# Side-chain recognition between an antibody Fv and a receiver domain

The target is a cyclic-phosphate processing receiver domain-containing protein from Pseudomonadota. In the starting design, an antibody Fv sits against a largely helical face of it.

Target sequence: MWLLIDDVRDLNADAIARTPEAGQRLLASGPWACLCLDHDLGTDQTGLDVLHWAIGHDCLPQRVQLVTTNLTARSKMAAALHAAGYNSADGLNFKHTDGVNS

Starting design: VH: QVQLVQSGAEVKKPGSSVKVSCKASGYTFSKFLYEWVRQAPGQGLEWMGIILPGDNITDYNQRFKGRVTITADESTSTAYMELSSLRSEDTAVYYCARPLSAIIFALALWGQGTLVTVSS VL: DIVMTQTPLSLSVTPGQPASISCRSSQSLRYYYGRYGLHWYLQKPGQSPQLLIYEASNRASGVPDRFSGSGSGTDFTLKISRVEAEDVGVYYCMQDSGDSPTFGQGTKLEIK

Binder residues are marked HC (heavy chain) or LC (light chain), and numbering is sequential along each chain. HC Leu33, Leu52, Asp55, Ile57 and Asp59 line the target's helical stretch from Leu71 to His82. HC Ile103 and Phe105 reach target His52, Lys76 and Ala80, while CDR-L1 meets target Asp44, Asp49, His52 and Trp53.

All structures and binding changes are computed predictions, not laboratory measurements. Each variant is compared with its parent, the best design so far.

## LC Gly98Leu

In this model, LC Gly98Leu appears to leave the Fv worse at binding. The CDR-L3 glycine has no consistent target contact, and the variant cannot be placed reliably, so contacts do not explain the loss. The loop may need glycine's backbone freedom, and glycine stays.

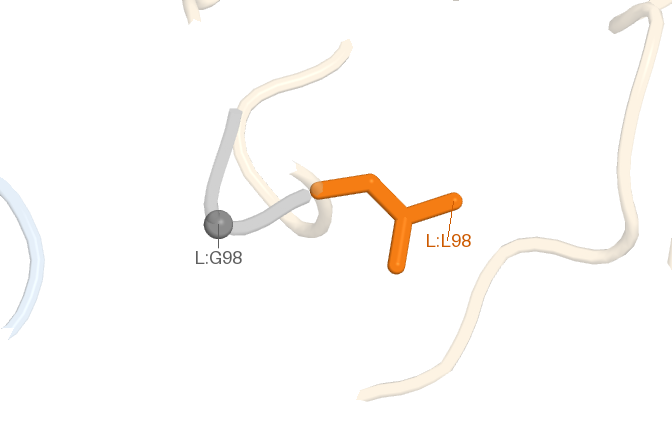
LC Gly98Leu, with the old residue gray and the new one orange; target residues, blue in close-ups, are too distant to appear here. In every panel, a dashed line is a polar contact in that particular model; only those that persist from model to model count as bonds in the text.

## HC Leu33His

HC Leu33His yields a binder predicted to grip less firmly than the parent. The CDR-H1 leucine rests against target Ser75, Lys76 and Ala79, whereas the variant's binding mode is uncertain. A rigid, polar ring probably suits this helical patch less well than an aliphatic side chain. Leucine is retained.

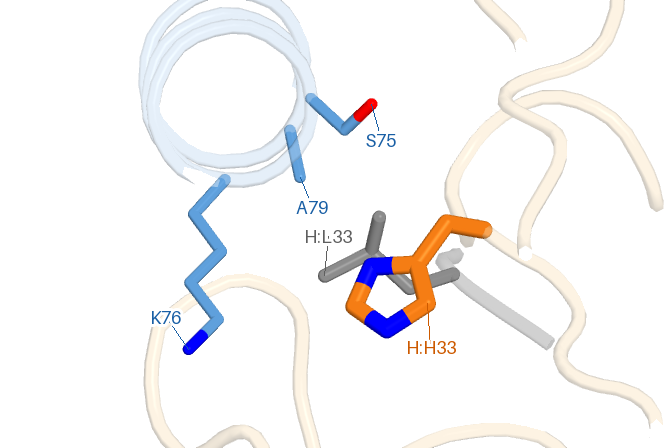
HC Leu33His beside target Ser75, Lys76 and Ala79.

## HC Asp59Ile with LC Tyr31Ser

If HC Asp59Ile and LC Tyr31Ser are made together, the Fv is expected to bind worse. HC Asp59, in CDR-H2, lies against target Leu71 and Thr72 and hydrogen-bonds to the threonine's backbone and side chain; LC Tyr31 only grazes target Asp49. The variant has no dependable placement and is dropped. Isoleucine's inability to form those bonds is a plausible cause, although the mutations are not separated.

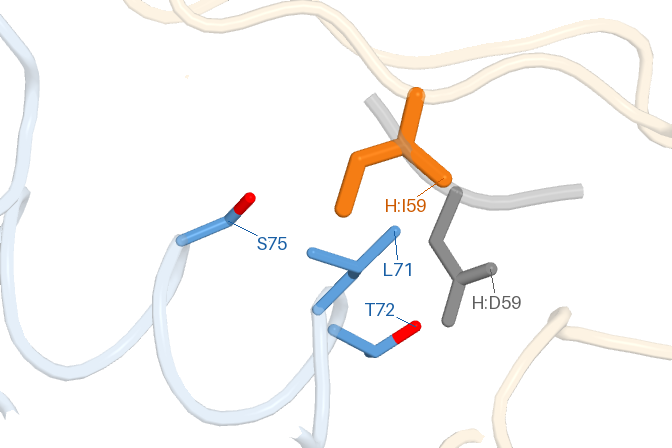
HC Asp59Ile near target Leu71, Thr72 and Ser75.

## HC Phe105Tyr

HC Phe105Tyr appears, in the model, to make the Fv far better at binding. The CDR-H3 phenylalanine touches only target Lys76. Tyrosine keeps that contact, adds packing against target Leu48 and His52, and hydrogen-bonds to His52. The added hydroxyl probably anchors the ring where it can span both helical segments. This variant becomes the parent.

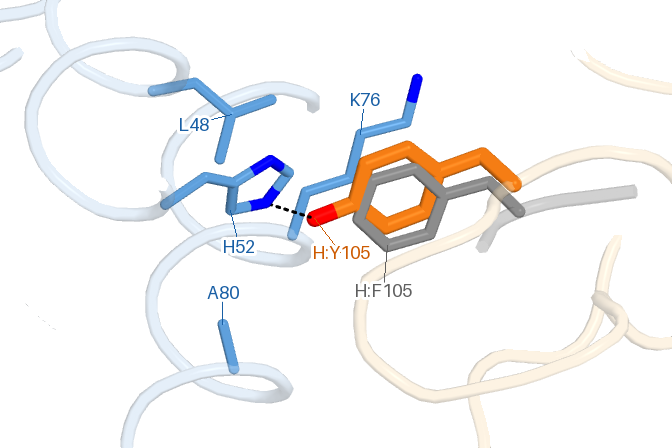
HC Phe105Tyr among target Leu48, His52, Lys76 and Ala80.

## HC Asp59Thr

HC Asp59Thr gives a binder with a far weaker predicted grip. Aspartate hydrogen-bonds to both backbone and side chain of target Thr72; with threonine, the model finds no convincing complex. Polarity alone seems insufficient, suggesting that the carboxylate's reach or charge matters, as it may have with isoleucine. Aspartate stays.

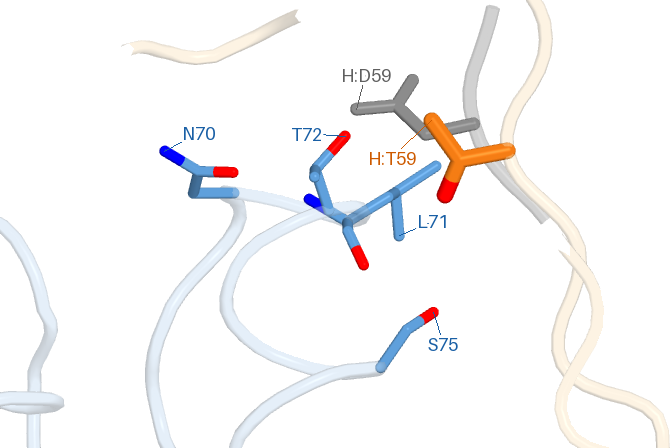
HC Asp59Thr near target Asn70, Leu71, Thr72 and Ser75.

## LC Tyr32Thr

With LC Tyr32Thr, the Fv is expected to bind about equally well. The CDR-L1 tyrosine contacts target Gln45, Asp49 and Trp53, and the smaller threonine loses only Trp53. That aromatic contact apparently contributes little. The parent is unchanged.

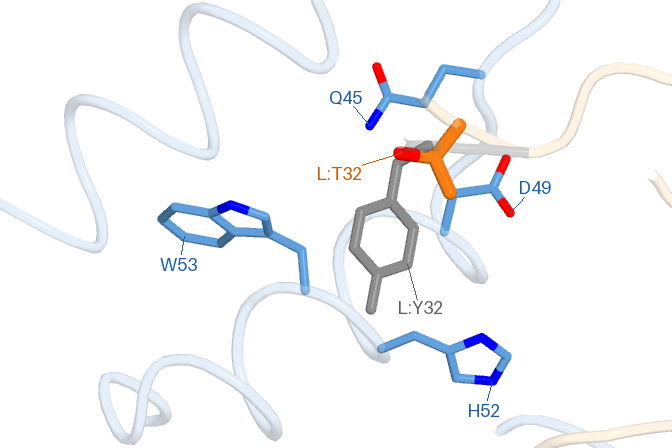
LC Tyr32Thr facing target Gln45, Asp49, His52 and Trp53.

## HC Ile104Leu with LC Tyr33Gly

As modelled, HC Ile104Leu with LC Tyr33Gly leaves binding neither better nor worse. Neither side chain at HC 104 engages the target consistently. LC Tyr33 packs against and hydrogen-bonds to target Trp53, and glycine gives up both interactions. They seem dispensable, unless the HC mutation compensates. Neither mutation is kept.

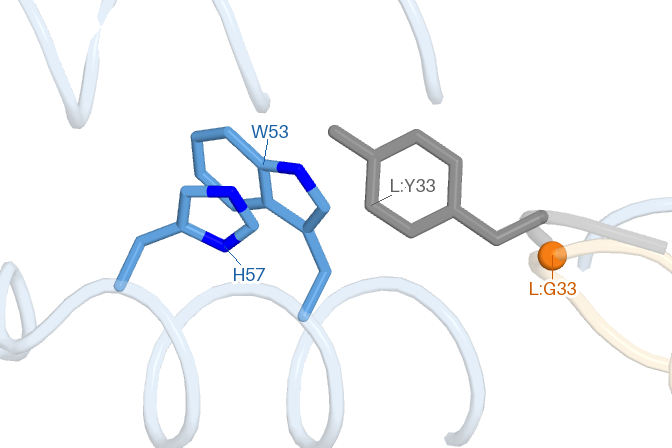
LC Tyr33Gly beside target Trp53 and His57.

## LC Tyr31Ile

LC Tyr31Ile yields a binder predicted to hold about as firmly as the parent. Tyrosine brushes target Asp49, and isoleucine makes similarly glancing contact with Gln45 and Asp49. Exchanging one marginal CDR-L1 contact for another seems to matter little, and tyrosine remains.

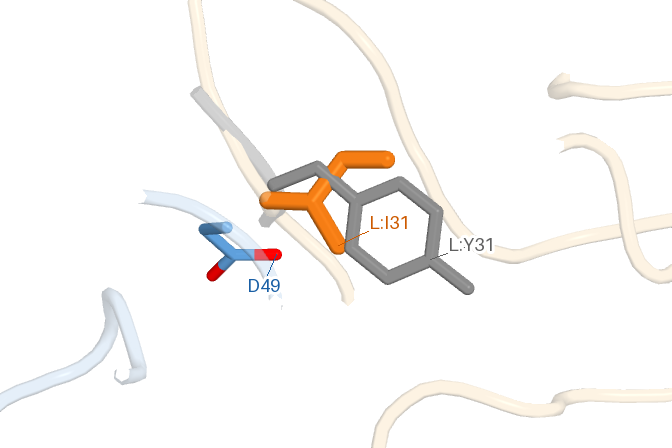
LC Tyr31Ile next to target Asp49.

## HC Ala102Gly

If HC Ala102Gly is made, predicted binding is far worse. The CDR-H3 alanine sits against target Ala79, and the glycine variant has no well-defined bound position. Removing the methyl group both reduces nonpolar surface and frees the backbone, which may unsettle the loop carrying HC Tyr105. Alanine is retained.

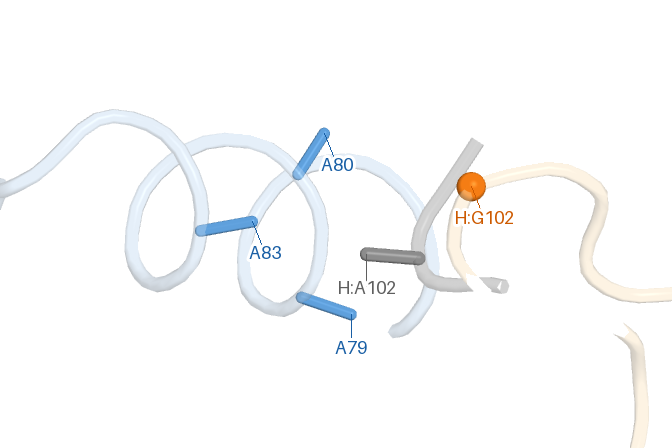
HC Ala102Gly, overlaid on the parent's pose, with target Ala79, Ala80 and Ala83.

## HC Leu52Arg

In this model, HC Leu52Arg appears to leave the Fv far worse at binding. The CDR-H2 leucine covers target Ala78 and Ala79, while the variant cannot be positioned with confidence. These alanines offer a small nonpolar surface that probably cannot accommodate a long, charged side chain. Leucine stays.

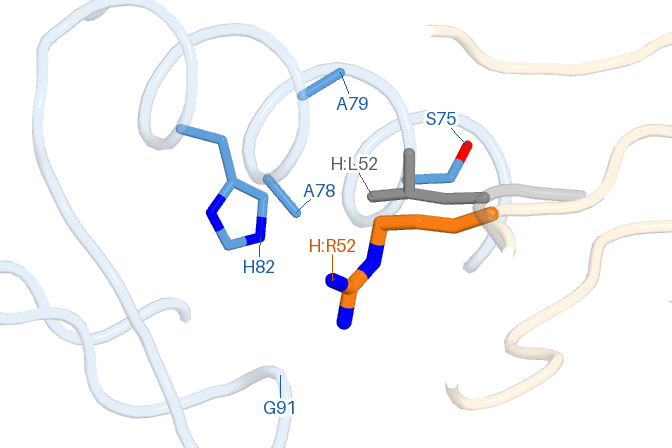
HC Leu52Arg, overlaid on the parent's pose, with target Ser75, Ala78, Ala79 and His82.

## HC Ile103Leu with LC Ser97Lys

HC Ile103Leu and LC Ser97Lys together yield a firmer predicted grip. At HC 103, leucine meets target His52 and Ala80 just as isoleucine does. In CDR-L3, serine has no lasting contact, but lysine forms a salt bridge with target Asp49 and a hydrogen bond to the backbone of Asp44. Charge complementarity is a likely contributor, though neither mutation is tested alone. Both pass into the new parent.

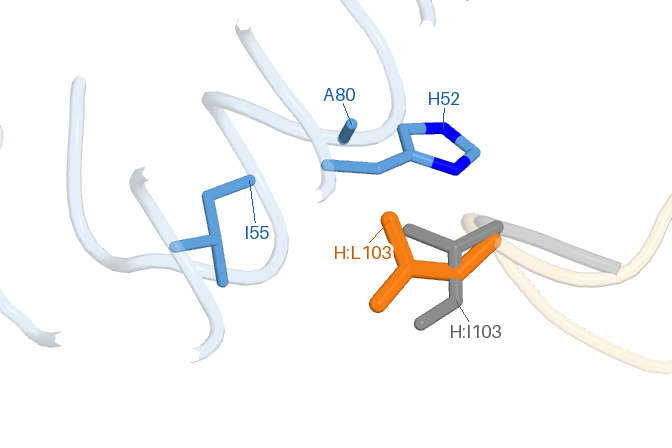
HC Ile103Leu among target His52, Ile55 and Ala80.

## LC Tyr32Asn

If LC Tyr32Asn is introduced, the Fv is expected to bind about as well as before. Asparagine trades packing on target His52 and Trp53 for Gln45 and Asp49. It keeps the hydrogen bond from its own backbone to Asp49 and adds bonds to Gln45 and the Asp49 backbone, while LC Tyr33 loses its bond to target His57. Gains and losses may cancel, and the parent stands.

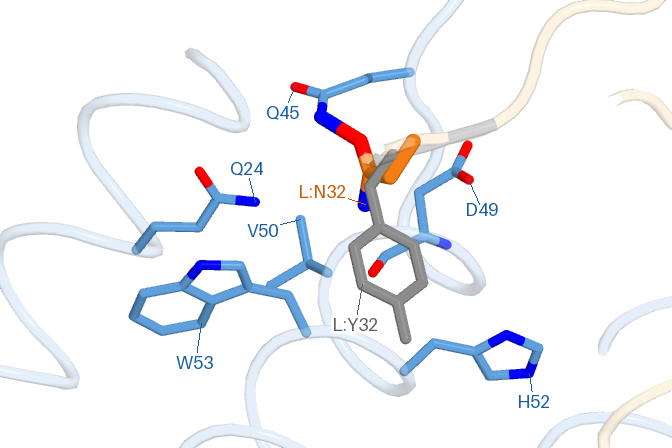
LC Tyr32Asn with target Gln45, Asp49, His52 and Trp53.

## HC Gly54Ala

The model suggests that HC Gly54Ala makes the Fv better at binding. The CDR-H2 glycine has no persistent contact, whereas alanine rests on target His82. HC Lys31 also gains packing on His82 and a hydrogen bond to target Asn87, and HC Asp55 reaches target Phe94, although HC Ala102 leaves target Ala79. The methyl group may fill a gap and settle the neighbouring loops. This variant becomes the parent.

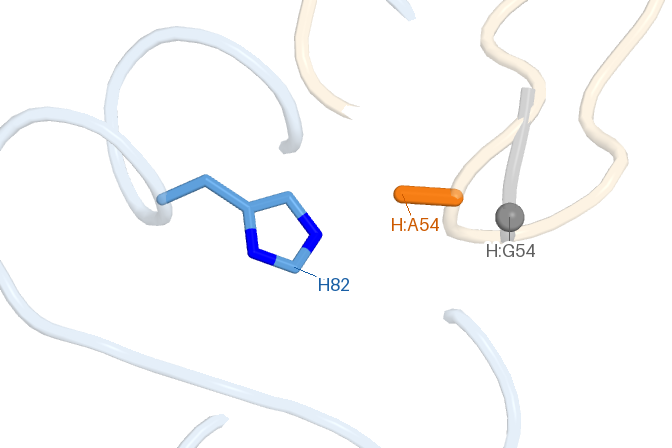
HC Gly54Ala beside target His82.

## LC Tyr31Arg with LC Lys97Leu

LC Tyr31Arg with LC Lys97Leu gives a computed grip about equal to the parent's. Leucine forfeits lysine's bonds to target Asp44 and Asp49, merely skimming His39, Thr46 and Leu48. Arginine, however, replaces tyrosine's packing on target Asp49 with a salt bridge and hydrogen-bonds to His52.

Nearby, LC Asp96 swaps a backbone hydrogen bond to target Lys76 for a salt bridge, and LC Gly98 gains a backbone bond with target Ala73. LC Tyr32 and Arg35 lose their bonds to target Asp49 and His52, respectively. Asp49 can apparently take its positive partner from either loop. The pair is not adopted.

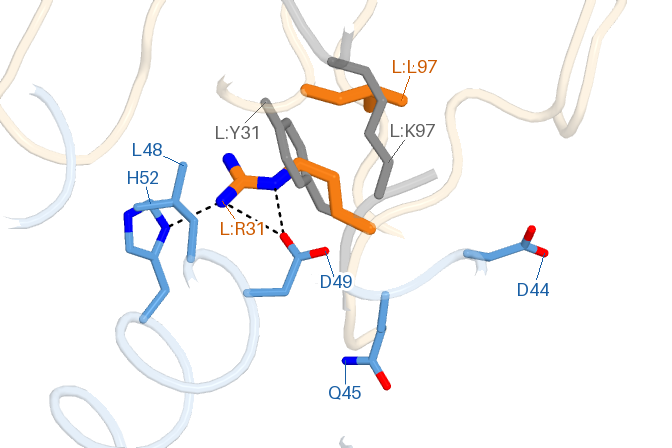
LC Tyr31Arg and LC Lys97Leu with target Asp44, Gln45, Leu48, Asp49 and His52.

## HC Leu52Arg with HC Asp59Leu

With HC Leu52Arg and HC Asp59Leu, the Fv is predicted to bind far worse. In the parent, these CDR-H2 positions cover target Ala78 and Ala79 and hydrogen-bond to Thr72; the variant yields no trustworthy arrangement. Arginine alone is already damaging in an earlier parent, so the share due to HC Asp59Leu is unknown. Both are discarded.

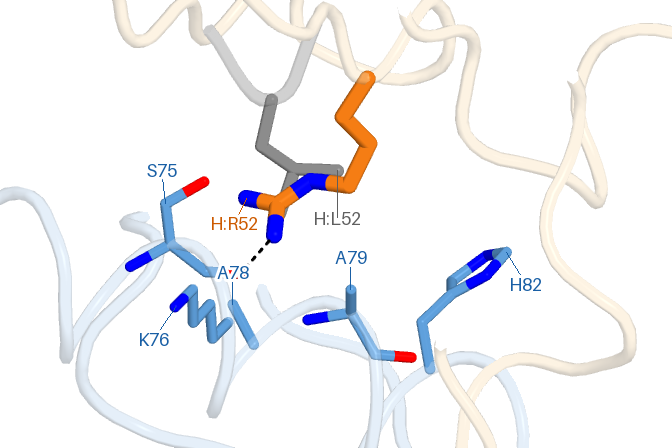
HC Leu52Arg near target Ser75, Ala78, Ala79 and His82.

## LC Tyr33Glu

In this model, LC Tyr33Glu appears to leave binding essentially unchanged. Tyrosine lies against target Trp53 and His57, which glutamate scarcely reaches. As with glycine here, the ring's contacts seem to add little. The parent keeps tyrosine.

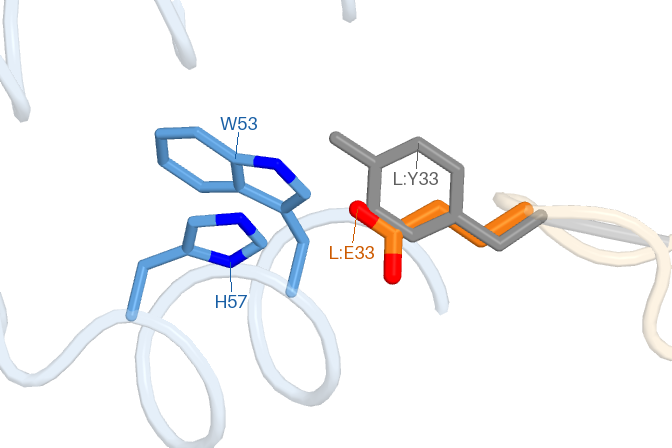
LC Tyr33Glu beside target Trp53 and His57.

## HC Asp55Ile with LC Arg30Tyr

HC Asp55Ile with LC Arg30Tyr yields a binder predicted to grip far less firmly. Aspartate hydrogen-bonds to target His82 and contacts Gly91 and Phe94; isoleucine touches only Ser88 and Phe94. HC Lys31 loses target His82 and Asn87, and HC Leu33 loses target Lys76, though HC Ile57 gains target Gly91. Either residue at LC 30 only grazes the target's Asp44 loop. Disruption around His82 is therefore the likelier cause, but is not isolated. The parent stands.

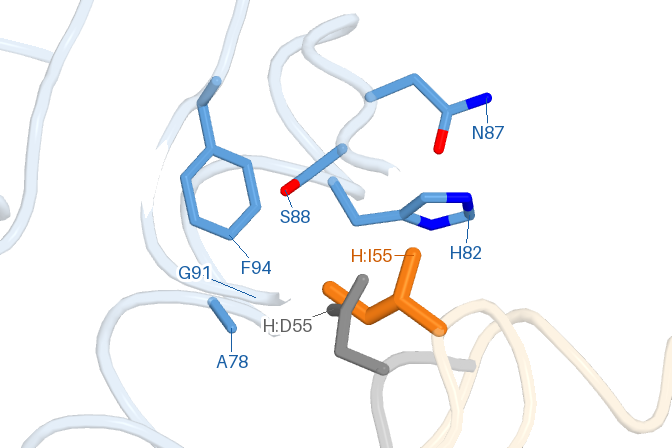
HC Asp55Ile among target His82, Asn87, Ser88, Gly91 and Phe94.

## HC Leu33Met

If HC Leu33Met is made, the Fv is expected to bind worse. Methionine meets the same target Ser75, Lys76 and Ala79, and HC Ala102 regains Ala79, so the contacts do not account for the decline. Since histidine also fares worse, leucine's compact, branched shape may matter. Leucine is retained.

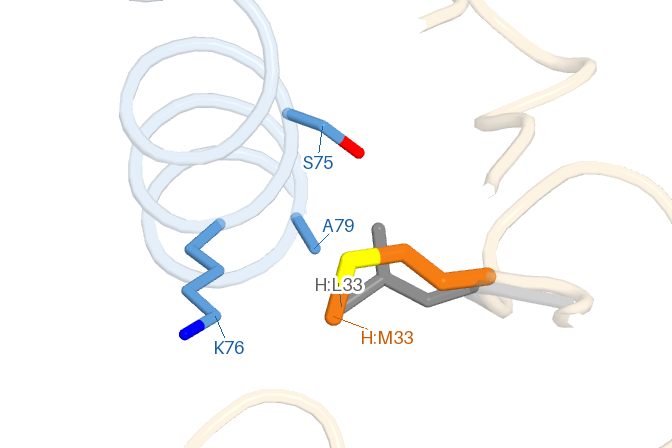
HC Leu33Met against target Ser75, Lys76 and Ala79.

## What the target asks of a binder

The best design carries HC Gly54Ala, HC Ile103Leu, HC Phe105Tyr and LC Ser97Lys. Its predicted binding is far better than the starting design's, and its interface is modelled with confidence.

Final design: VH: QVQLVQSGAEVKKPGSSVKVSCKASGYTFSKFLYEWVRQAPGQGLEWMGIILPADNITDYNQRFKGRVTITADESTSTAYMELSSLRSEDTAVYYCARPLSALIYALALWGQGTLVTVSS VL: DIVMTQTPLSLSVTPGQPASISCRSSQSLRYYYGRYGLHWYLQKPGQSPQLLIYEASNRASGVPDRFSGSGSGTDFTLKISRVEAEDVGVYYCMQDKGDSPTFGQGTKLEIK

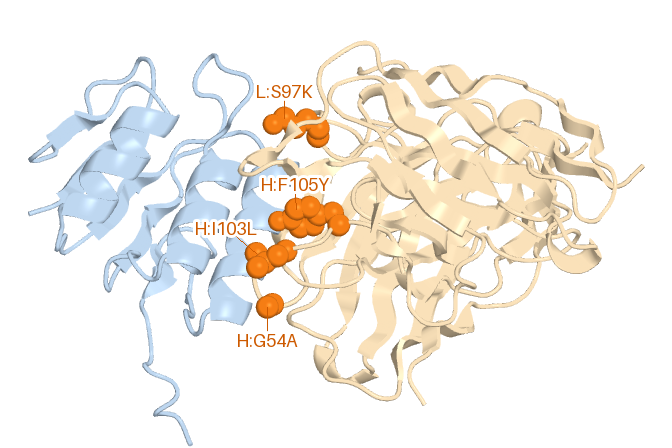
The final complex, with the target pale blue, the binder pale orange and side chains that differ from the start as orange spheres.

The predictions favor a close heavy-chain fit along the target's helices. That means leucine at HC 33 and HC 52 around target Ala79, alanine at HC 54 against target His82, and a branched aliphatic residue at HC 103. Alanine is also preferred to glycine at HC 102, perhaps for loop shape, since its direct contact is absent from the best design.

The favored polar partners are HC Tyr105 for target His52, HC Asp59 for target Thr72 and, less certainly, HC Asp55 for target His82. A positive LC side chain near target Asp49 also looks useful, though the evidence comes from paired mutations.

The tyrosines at LC 31 to 33 tolerate the replacements tried, apart from the unresolved case of LC Tyr31Ser. What the predictions disfavor is a large charged residue over the target's alanines, a different shape at HC 33, loss of the CDR-H2 carboxylates, glycine at HC 102 or leucine in place of LC Gly98.